Designing a minibinder against a DUF465 domain-containing protein

Target, a DUF465 domain-containing protein: MATITMENAEEVKRRISELNLEHRDLDRAIEALELNPLHDELQLKRLKKRKLMLKDQIFMLQRQLVPDIPA

Starting minibinder: SPERERELTQLGHEFMLIAFEFIDNSGDKEKLLAITRRVFEAVKNEPEFLAHFKERAIESAELFEDEEVKEKVLEILNQ

In silico complex, binder last:
């Protein structure tokens, strides 16, 4: 558990916003590749793995904004 | 607790590393199934961690070429 301050919380929220933008850009890139009948399957798999990692990173950052002790 | 949160986070990360090895056809299916069961048992009573794990495991399984392993992973998640 990390003690969260207002300054740390704003930094975490900024990081989440940056990762969400990257995730959206990856979604668009994946969709574009899937529409191309000649798409590179290895590149597509690599992008989908990156997308999975971004989702995990976002979840871990969101945990830092929530107190560990439930109300 | 901070120790519990750290433990669950580490287990989830271990799942992802093993799943990626399997997606890349360099992994061990018994190792994947074992970590899937381990994580499920660890998070089954932690609603937010359980929901996140199920989402990650389902999405990872969609990238598996082995349909039998995909079905076994989904079976573990739905018990």
């Amino acid at each position: 558990m990390a003690t969260i301050t207002m300054e740390n919380a704003e930094e975490v929220k900024r990081r989440i916003s940056e990762l969400n933008l990257e995730h959206r850009d990856l979604d668009r890139a994946i969709e574009a590749l899937e529409l191309n009948p000649l798409h590179d399957e290895l590149q597509l798999k690599r992008l989908k793995k990156r997308k999975l990692m971004l989702k995990d990173q976002i979840f871990m950052l969101q945990r830092q904004l929530v107190p560990d002790i439930p109300a | 607790s901070p120790e519990r949160e750290r433990e669950l986070t580490q287990l989830g990360h271990e799942f992802m590393l093993i799943a990626f090895e399997f997606i890349d056809n360099s992994g061990d299916k018994e190792k994947l199934l074992a970590i899937t069961r381990r994580v499920f048992e660890a998070v089954k009573n932690e609603p937010e961690f359980l929901a996140h794990f199920k989402e990650r495991a389902i999405e990872s399984a969609e990238l598996f070429e082995d349909e039998e392993v995909k079905e076994k992973v989904l079976e573990i998640l739905n018990q």

Every structure and outcome here comes from a computational prediction, not a laboratory measurement.

1. The first mutant combines I18A, F20L and F49L. Binder Ile18 has no stable contact, Phe20 rests on target Lys49, Leu52 and Met53, and Phe49 lies against target Phe59 and Arg63. The mutant is predicted to underperform the starting design and is set aside. Leu20 keeps its partners while Leu49 loses both, suggesting that leucine poorly replaces the ring at position 49.

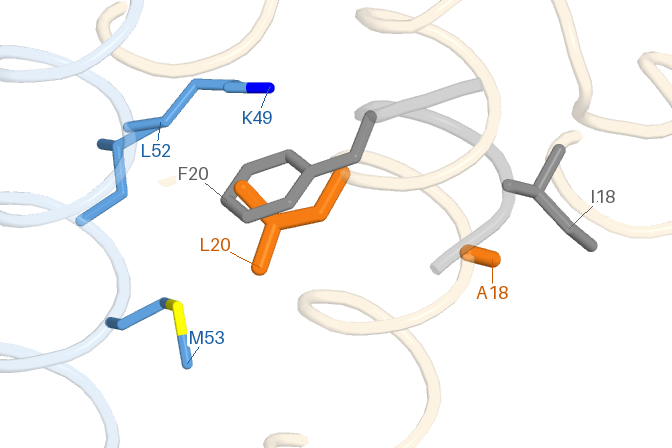
F20L and I18A with target Lys49, Leu52 and Met53; old side chains are gray, new ones orange and target residues blue. Dashes in these pictures mark polar contacts in a single prediction; the text goes by what most predictions agree on, which may be fewer bonds.

2. M16L and I23N replace binder Met16, which touches target Leu52, and Ile23, which meets target Lys45 through packing and a backbone hydrogen bond. The modelled mutant behaves like the starting design, which is retained. Leu16 also reaches target Met53 and Asp56, whereas Asn23 only grazes Lys45 and Lys49, so gain and loss may cancel.

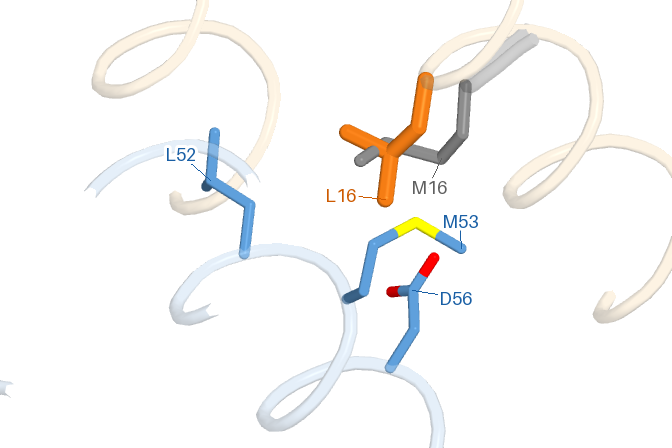
M16L with target Leu52, Met53 and Asp56.

3. E46D alters a binder loop residue with no stable contact, and F49L removes the ring lying on target Phe59 and Arg63. With both in place, affinity is expected to be lower, and neither is kept. Asp46 brushes target Arg63, and this time Leu49 retains both partners. Suspicion falls on the recurring F49L, although the contacts offer no clear explanation.

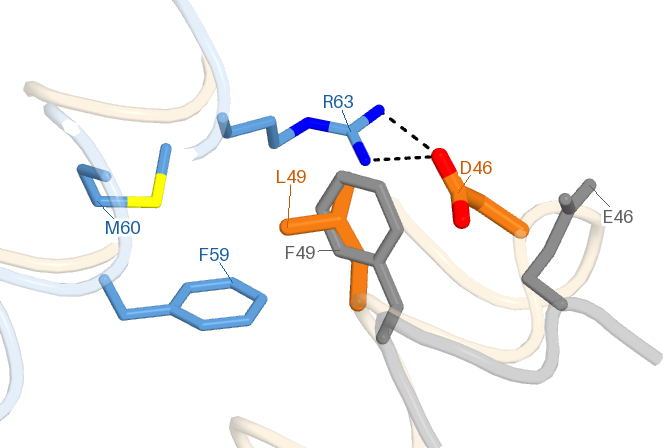
F49L and E46D with target Phe59, Met60 and Arg63.

4. M16Q changes the binder methionine on target Leu52, while H52F replaces a histidine that hydrogen-bonds to target Asp56 and touches Phe59. The predicted outcome is essentially no change, so the starting design stays. Gln16 makes only glancing contact, and Phe52 still meets target Phe59. Binder His13 now bonds to Asp56, perhaps compensating for His52.

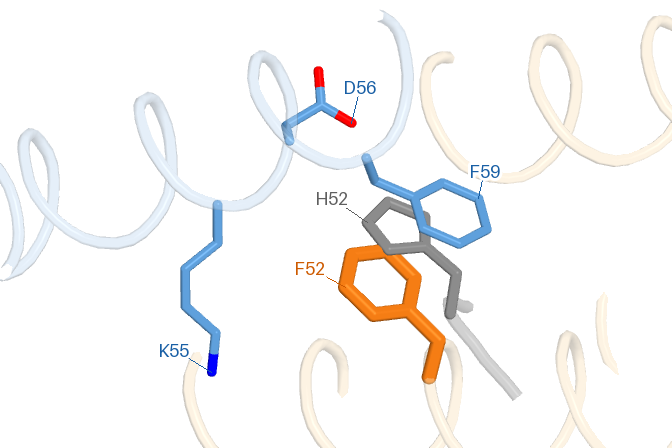
H52F with target Lys55, Asp56 and Phe59.

5. E5Y and L63W replace binder Glu5, which forms a salt bridge with target Arg63 near the like-charged Asp68, and Leu63, which leans on target Lys48. The mutant underperforms in the prediction and is dropped. Tyr5 lies against target Arg63 and bonds to the Met60 backbone, while Trp63 adds target Leu52. These contacts may not repay the lost salt bridge.

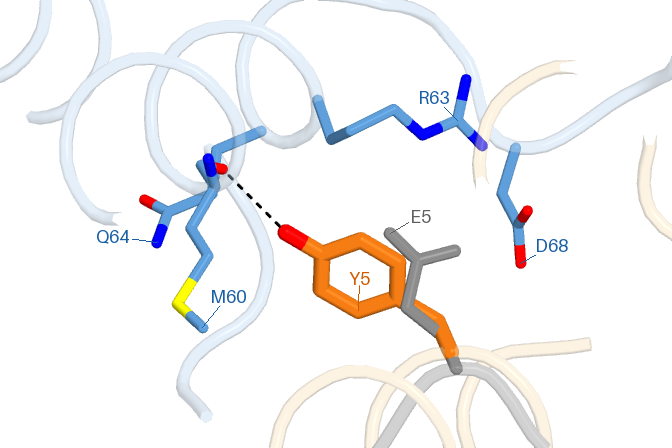
E5Y with target Met60, Arg63, Gln64 and Asp68.

6. P2K and S60A change binder Pro2, which rests on target Met1, and Ser60, which grazes target Leu52. The mutant is modelled as equivalent to the starting design and is not adopted. Lys2 adds contact with target Asp68 and hydrogen bonds to the Arg63 and Val66 backbones, while Ala60 remains peripheral. Extra contacts need not improve a design.

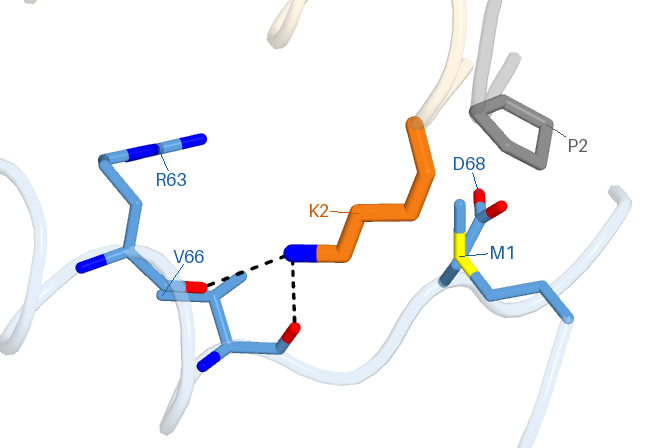
P2K with target Met1, Arg63, Val66 and Asp68.

7. D24Y replaces a binder aspartate paired with target Lys49, and H52L replaces the histidine on target Asp56 and Phe59. Predicted affinity is far lower, and both are discarded. No reliable bound arrangement emerges, so new contacts cannot be read. Since His52 was replaceable in mutant 4, losing the Asp24 salt bridge is a plausible cause, though position 52 may also need a ring.

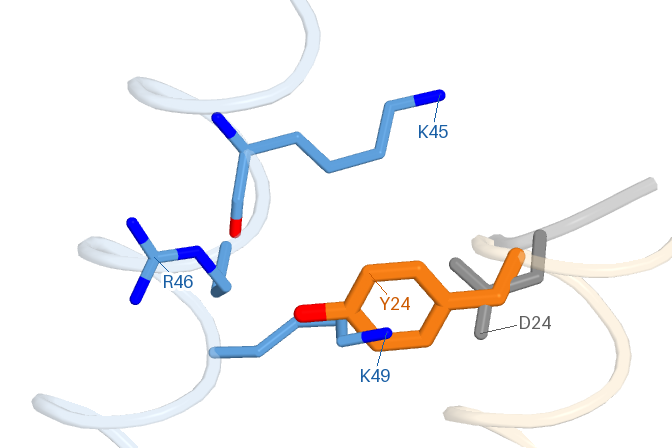
D24Y, laid onto the earlier design's pose, with target Lys45, Arg46 and Lys49.

8. P2R and E5D revisit the binder proline on target Met1 and the glutamate near target Arg63 and Asp68. Predicted engagement improves, making this the best design so far. Arg2 hydrogen-bonds to the backbones of target Arg63 and Val66 and, through its own backbone, to Asp68. Asp5 keeps the Arg63 salt bridge without crowding Asp68. Lys2 made similar contacts without benefit, so reduced repulsion from the shorter acid may contribute.

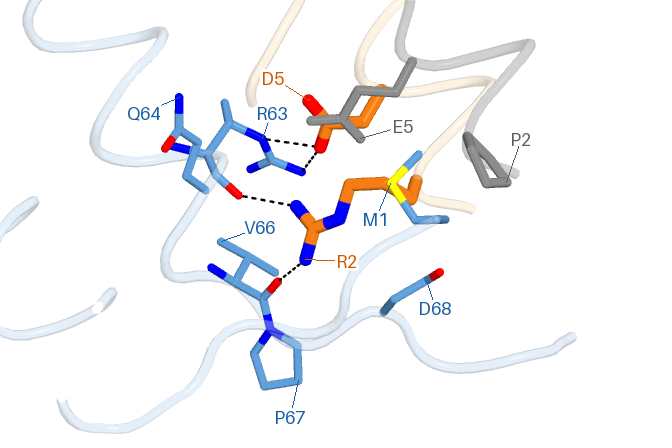
P2R and E5D with target Met1, Arg63, Val66 and Asp68.

9. M16N and R56Q replace binder Met16, on target Leu52, and Arg56, now lying against the like-charged target Lys55. The mutant behaves as an improved binder in the model, and both substitutions are carried forward. Asn16 hydrogen-bonds to target Asp56 and touches Met53, while Gln56 bonds to the target Leu52 backbone. Neutral amides plausibly help by supplying hydrogen bonds and, at position 56, removing repulsion.

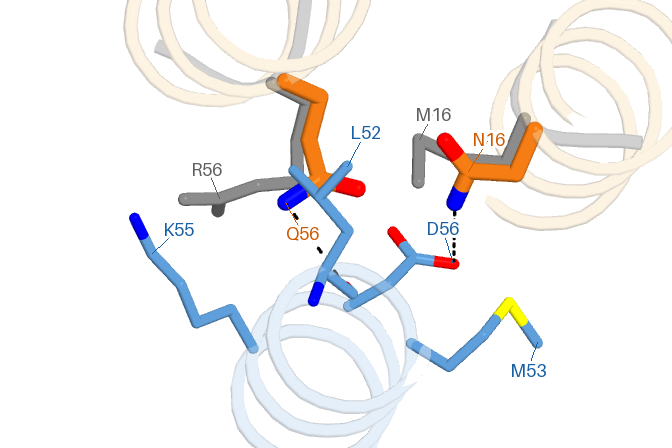
R56Q and M16N with target Leu52, Met53, Lys55 and Asp56.

10. F20V, F22M and E65D come together. Binder Phe20 covers target Lys49, Leu52 and Met53, Phe22 has no stable contact, and Glu65 pairs with target Lys45. Affinity is expected to be higher, and this becomes the best design so far. Val20 retains Lys49 and Met53, Met22 stays off the interface, and Asp65 keeps the salt bridge. Binder His13 gains target Asp56 and Met60. Smaller side chains may let the helix settle better, but no substitution can be credited alone.

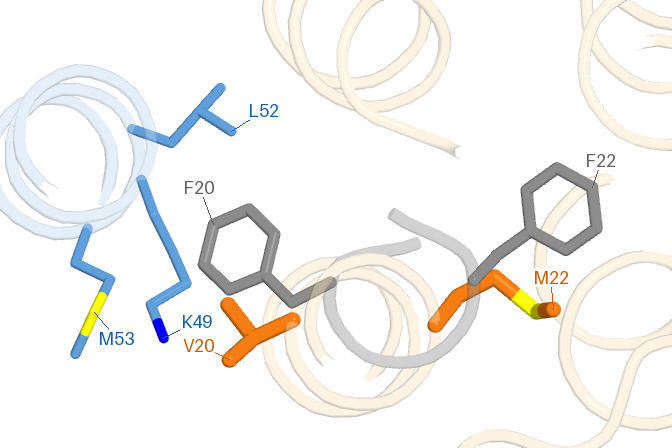
F20V and F22M with target Lys49, Leu52 and Met53.

11. R2S and F49L replace the binder arginine engaging target Val66 and Asp68 and the ring on target Phe59 and Arg63. The mutant is predicted to underperform the best design so far and is rejected. Ser2 keeps only the backbone bond to Asp68, while Leu49 holds its partners. Lost reach at position 2 may matter, but F49L again accompanies a decline.

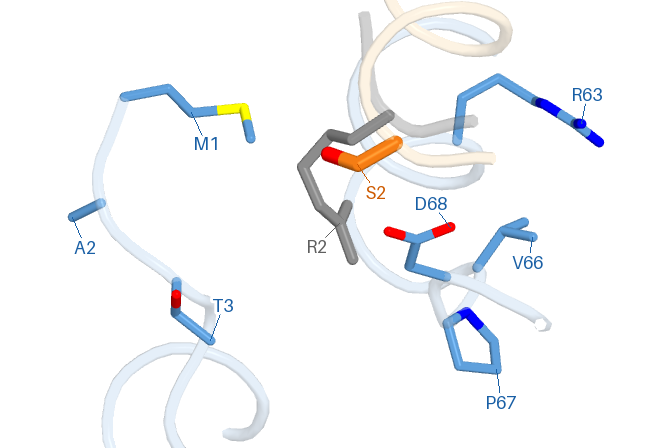
R2S with target Met1, Arg63, Val66 and Asp68.

12. S1W and S60W enlarge binder Ser1, which skims target Asp68 and Ile69, and Ser60, which skims target Leu52. The modelled binder is severely compromised and is not kept. Trp1 reaches target Arg63 and Gln64, and Trp60 covers target Lys49, Leu52 and Met53. However, binder Arg2, His13 and Val20 each lose contacts, suggesting that the bulk disturbs the existing fit.

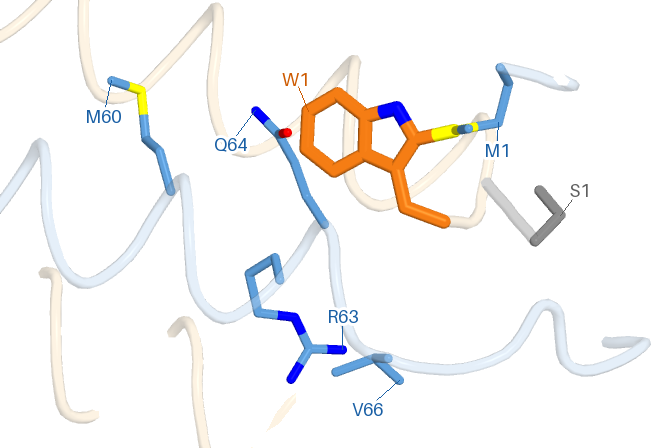
S1W, with the old binder laid onto the new pose, beside target Met60, Arg63 and Gln64.

13. S26T, K29A and E75A alter binder residues in a loop, helix 2 and helix 4, none in lasting contact with the target. Expected affinity is about the same, and the best design so far stands. The replacements also stay clear of the target, which probably explains the tolerance.

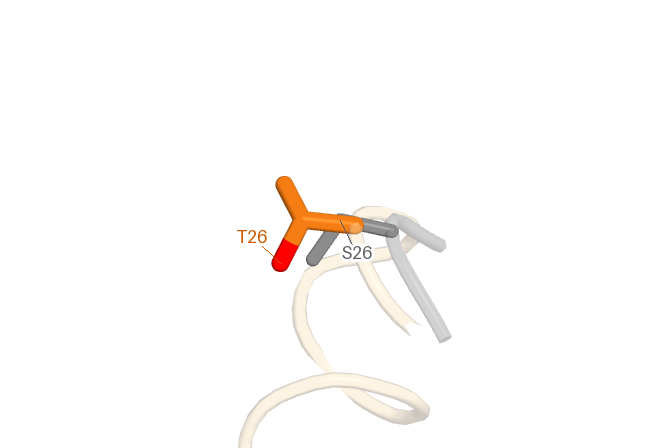
S26T, with no target residue close enough to draw.

14. V39A and V69A trim binder valines in helices 2 and 4, both off the interface. Computed engagement is essentially unchanged, and neither is adopted. The alanines make no stable contact either. Hydrogen bonds from binder Arg2 to target Val66 and from binder Asn16 to target Asp56 disappear, suggesting that neither bond is indispensable.

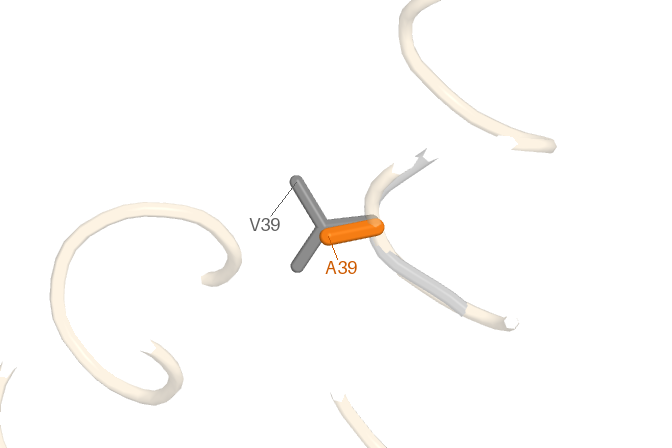
V39A, with no target residue close enough to draw.

15. S1L and N16K replace the binder serine brushing target Asp68 and Ile69 and the asparagine bonded to target Asp56. The mutant is predicted to fall far short of the best design so far and is dropped. Leu1 hardly meets the target. Lys16 forms a salt bridge with Asp56, but binder His13 loses target Asp56 and Met60. The long lysine may displace its neighbor, although a cost from Leu1 cannot be excluded.

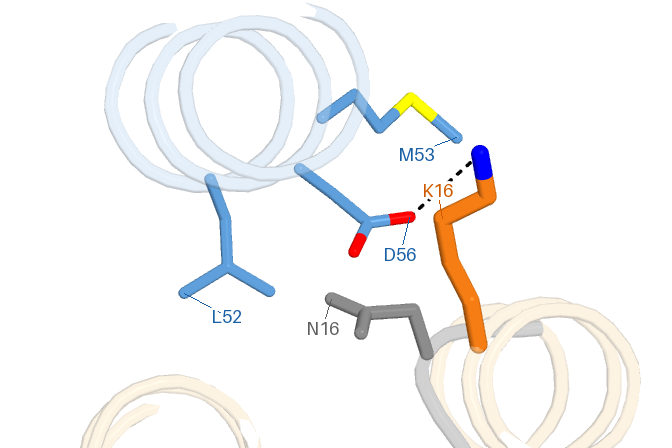
N16K with target Leu52, Met53 and Asp56.

16. S60A and D65L change the binder serine near target Leu52 and the aspartate paired with target Lys45. The mutant is modelled as a greatly compromised binder and is discarded. Ala60 settles against Leu52, but Leu65 finds no partner, and binder Leu63 also lets go of Lys45. Because S60A was tolerated in mutant 6, the missing acid is the likelier cause.

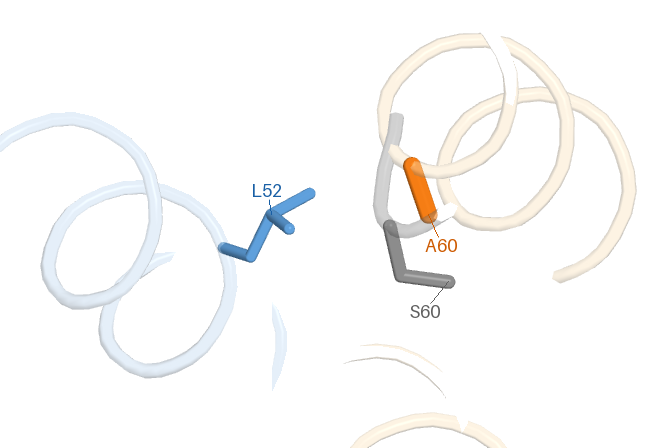
S60A with target Leu52.

The best design overall is mutant 10, carrying P2R, E5D, M16N, F20V, F22M, R56Q and E65D. It is predicted to be far better than the starting design, with a confidently modelled interface.

Final sequence: SRERDRELTQLGHEFNLIAVEMIDNSGDKEKLLAITRRVFEAVKNEPEFLAHFKEQAIESAELFDDEEVKEKVLEILNQ

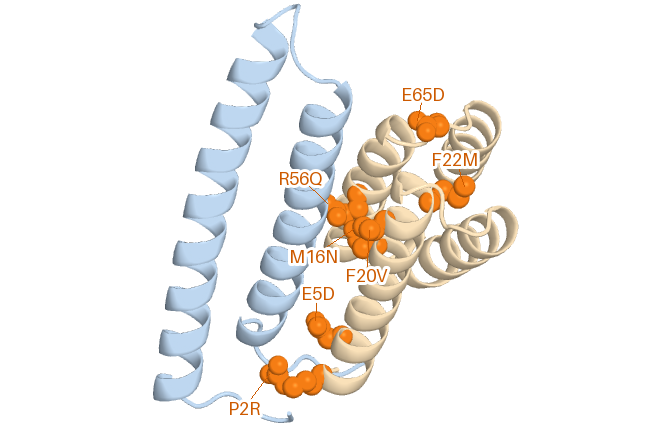
The final complex, with the target pale blue, the binder pale orange and side chains that differ from the start as orange spheres.

The predictions favor a binder whose helices 1 and 3 and adjoining loop meet the target's basic helix with acids: Asp5 and Glu48 for target Arg63, Asp24 for Lys49, Glu55 and Glu59 for Lys55, and Asp65 for Lys45. Target Asp56 suits hydrogen-bonding partners, here binder His13, Asn16 and His52. Neutral binder Gln56 fits beside target Lys55, and the long Arg2 reaches the target loop at Val66 and Asp68. For packing, the favored design places aromatic Phe49 on target Phe59, Thr9 on Met60, compact Val20 on Lys49 and Met53, and aliphatic Ile23 and Leu63 along the target's lysines.

Because substitutions always came in groups, individual preferences remain inferences. With that limit, the predictions argue against removing the acids at binder positions 5, 24 and 65, and against leucine at 49, lysine at 16, or bulky hydrophobic side chains at 1 and 60.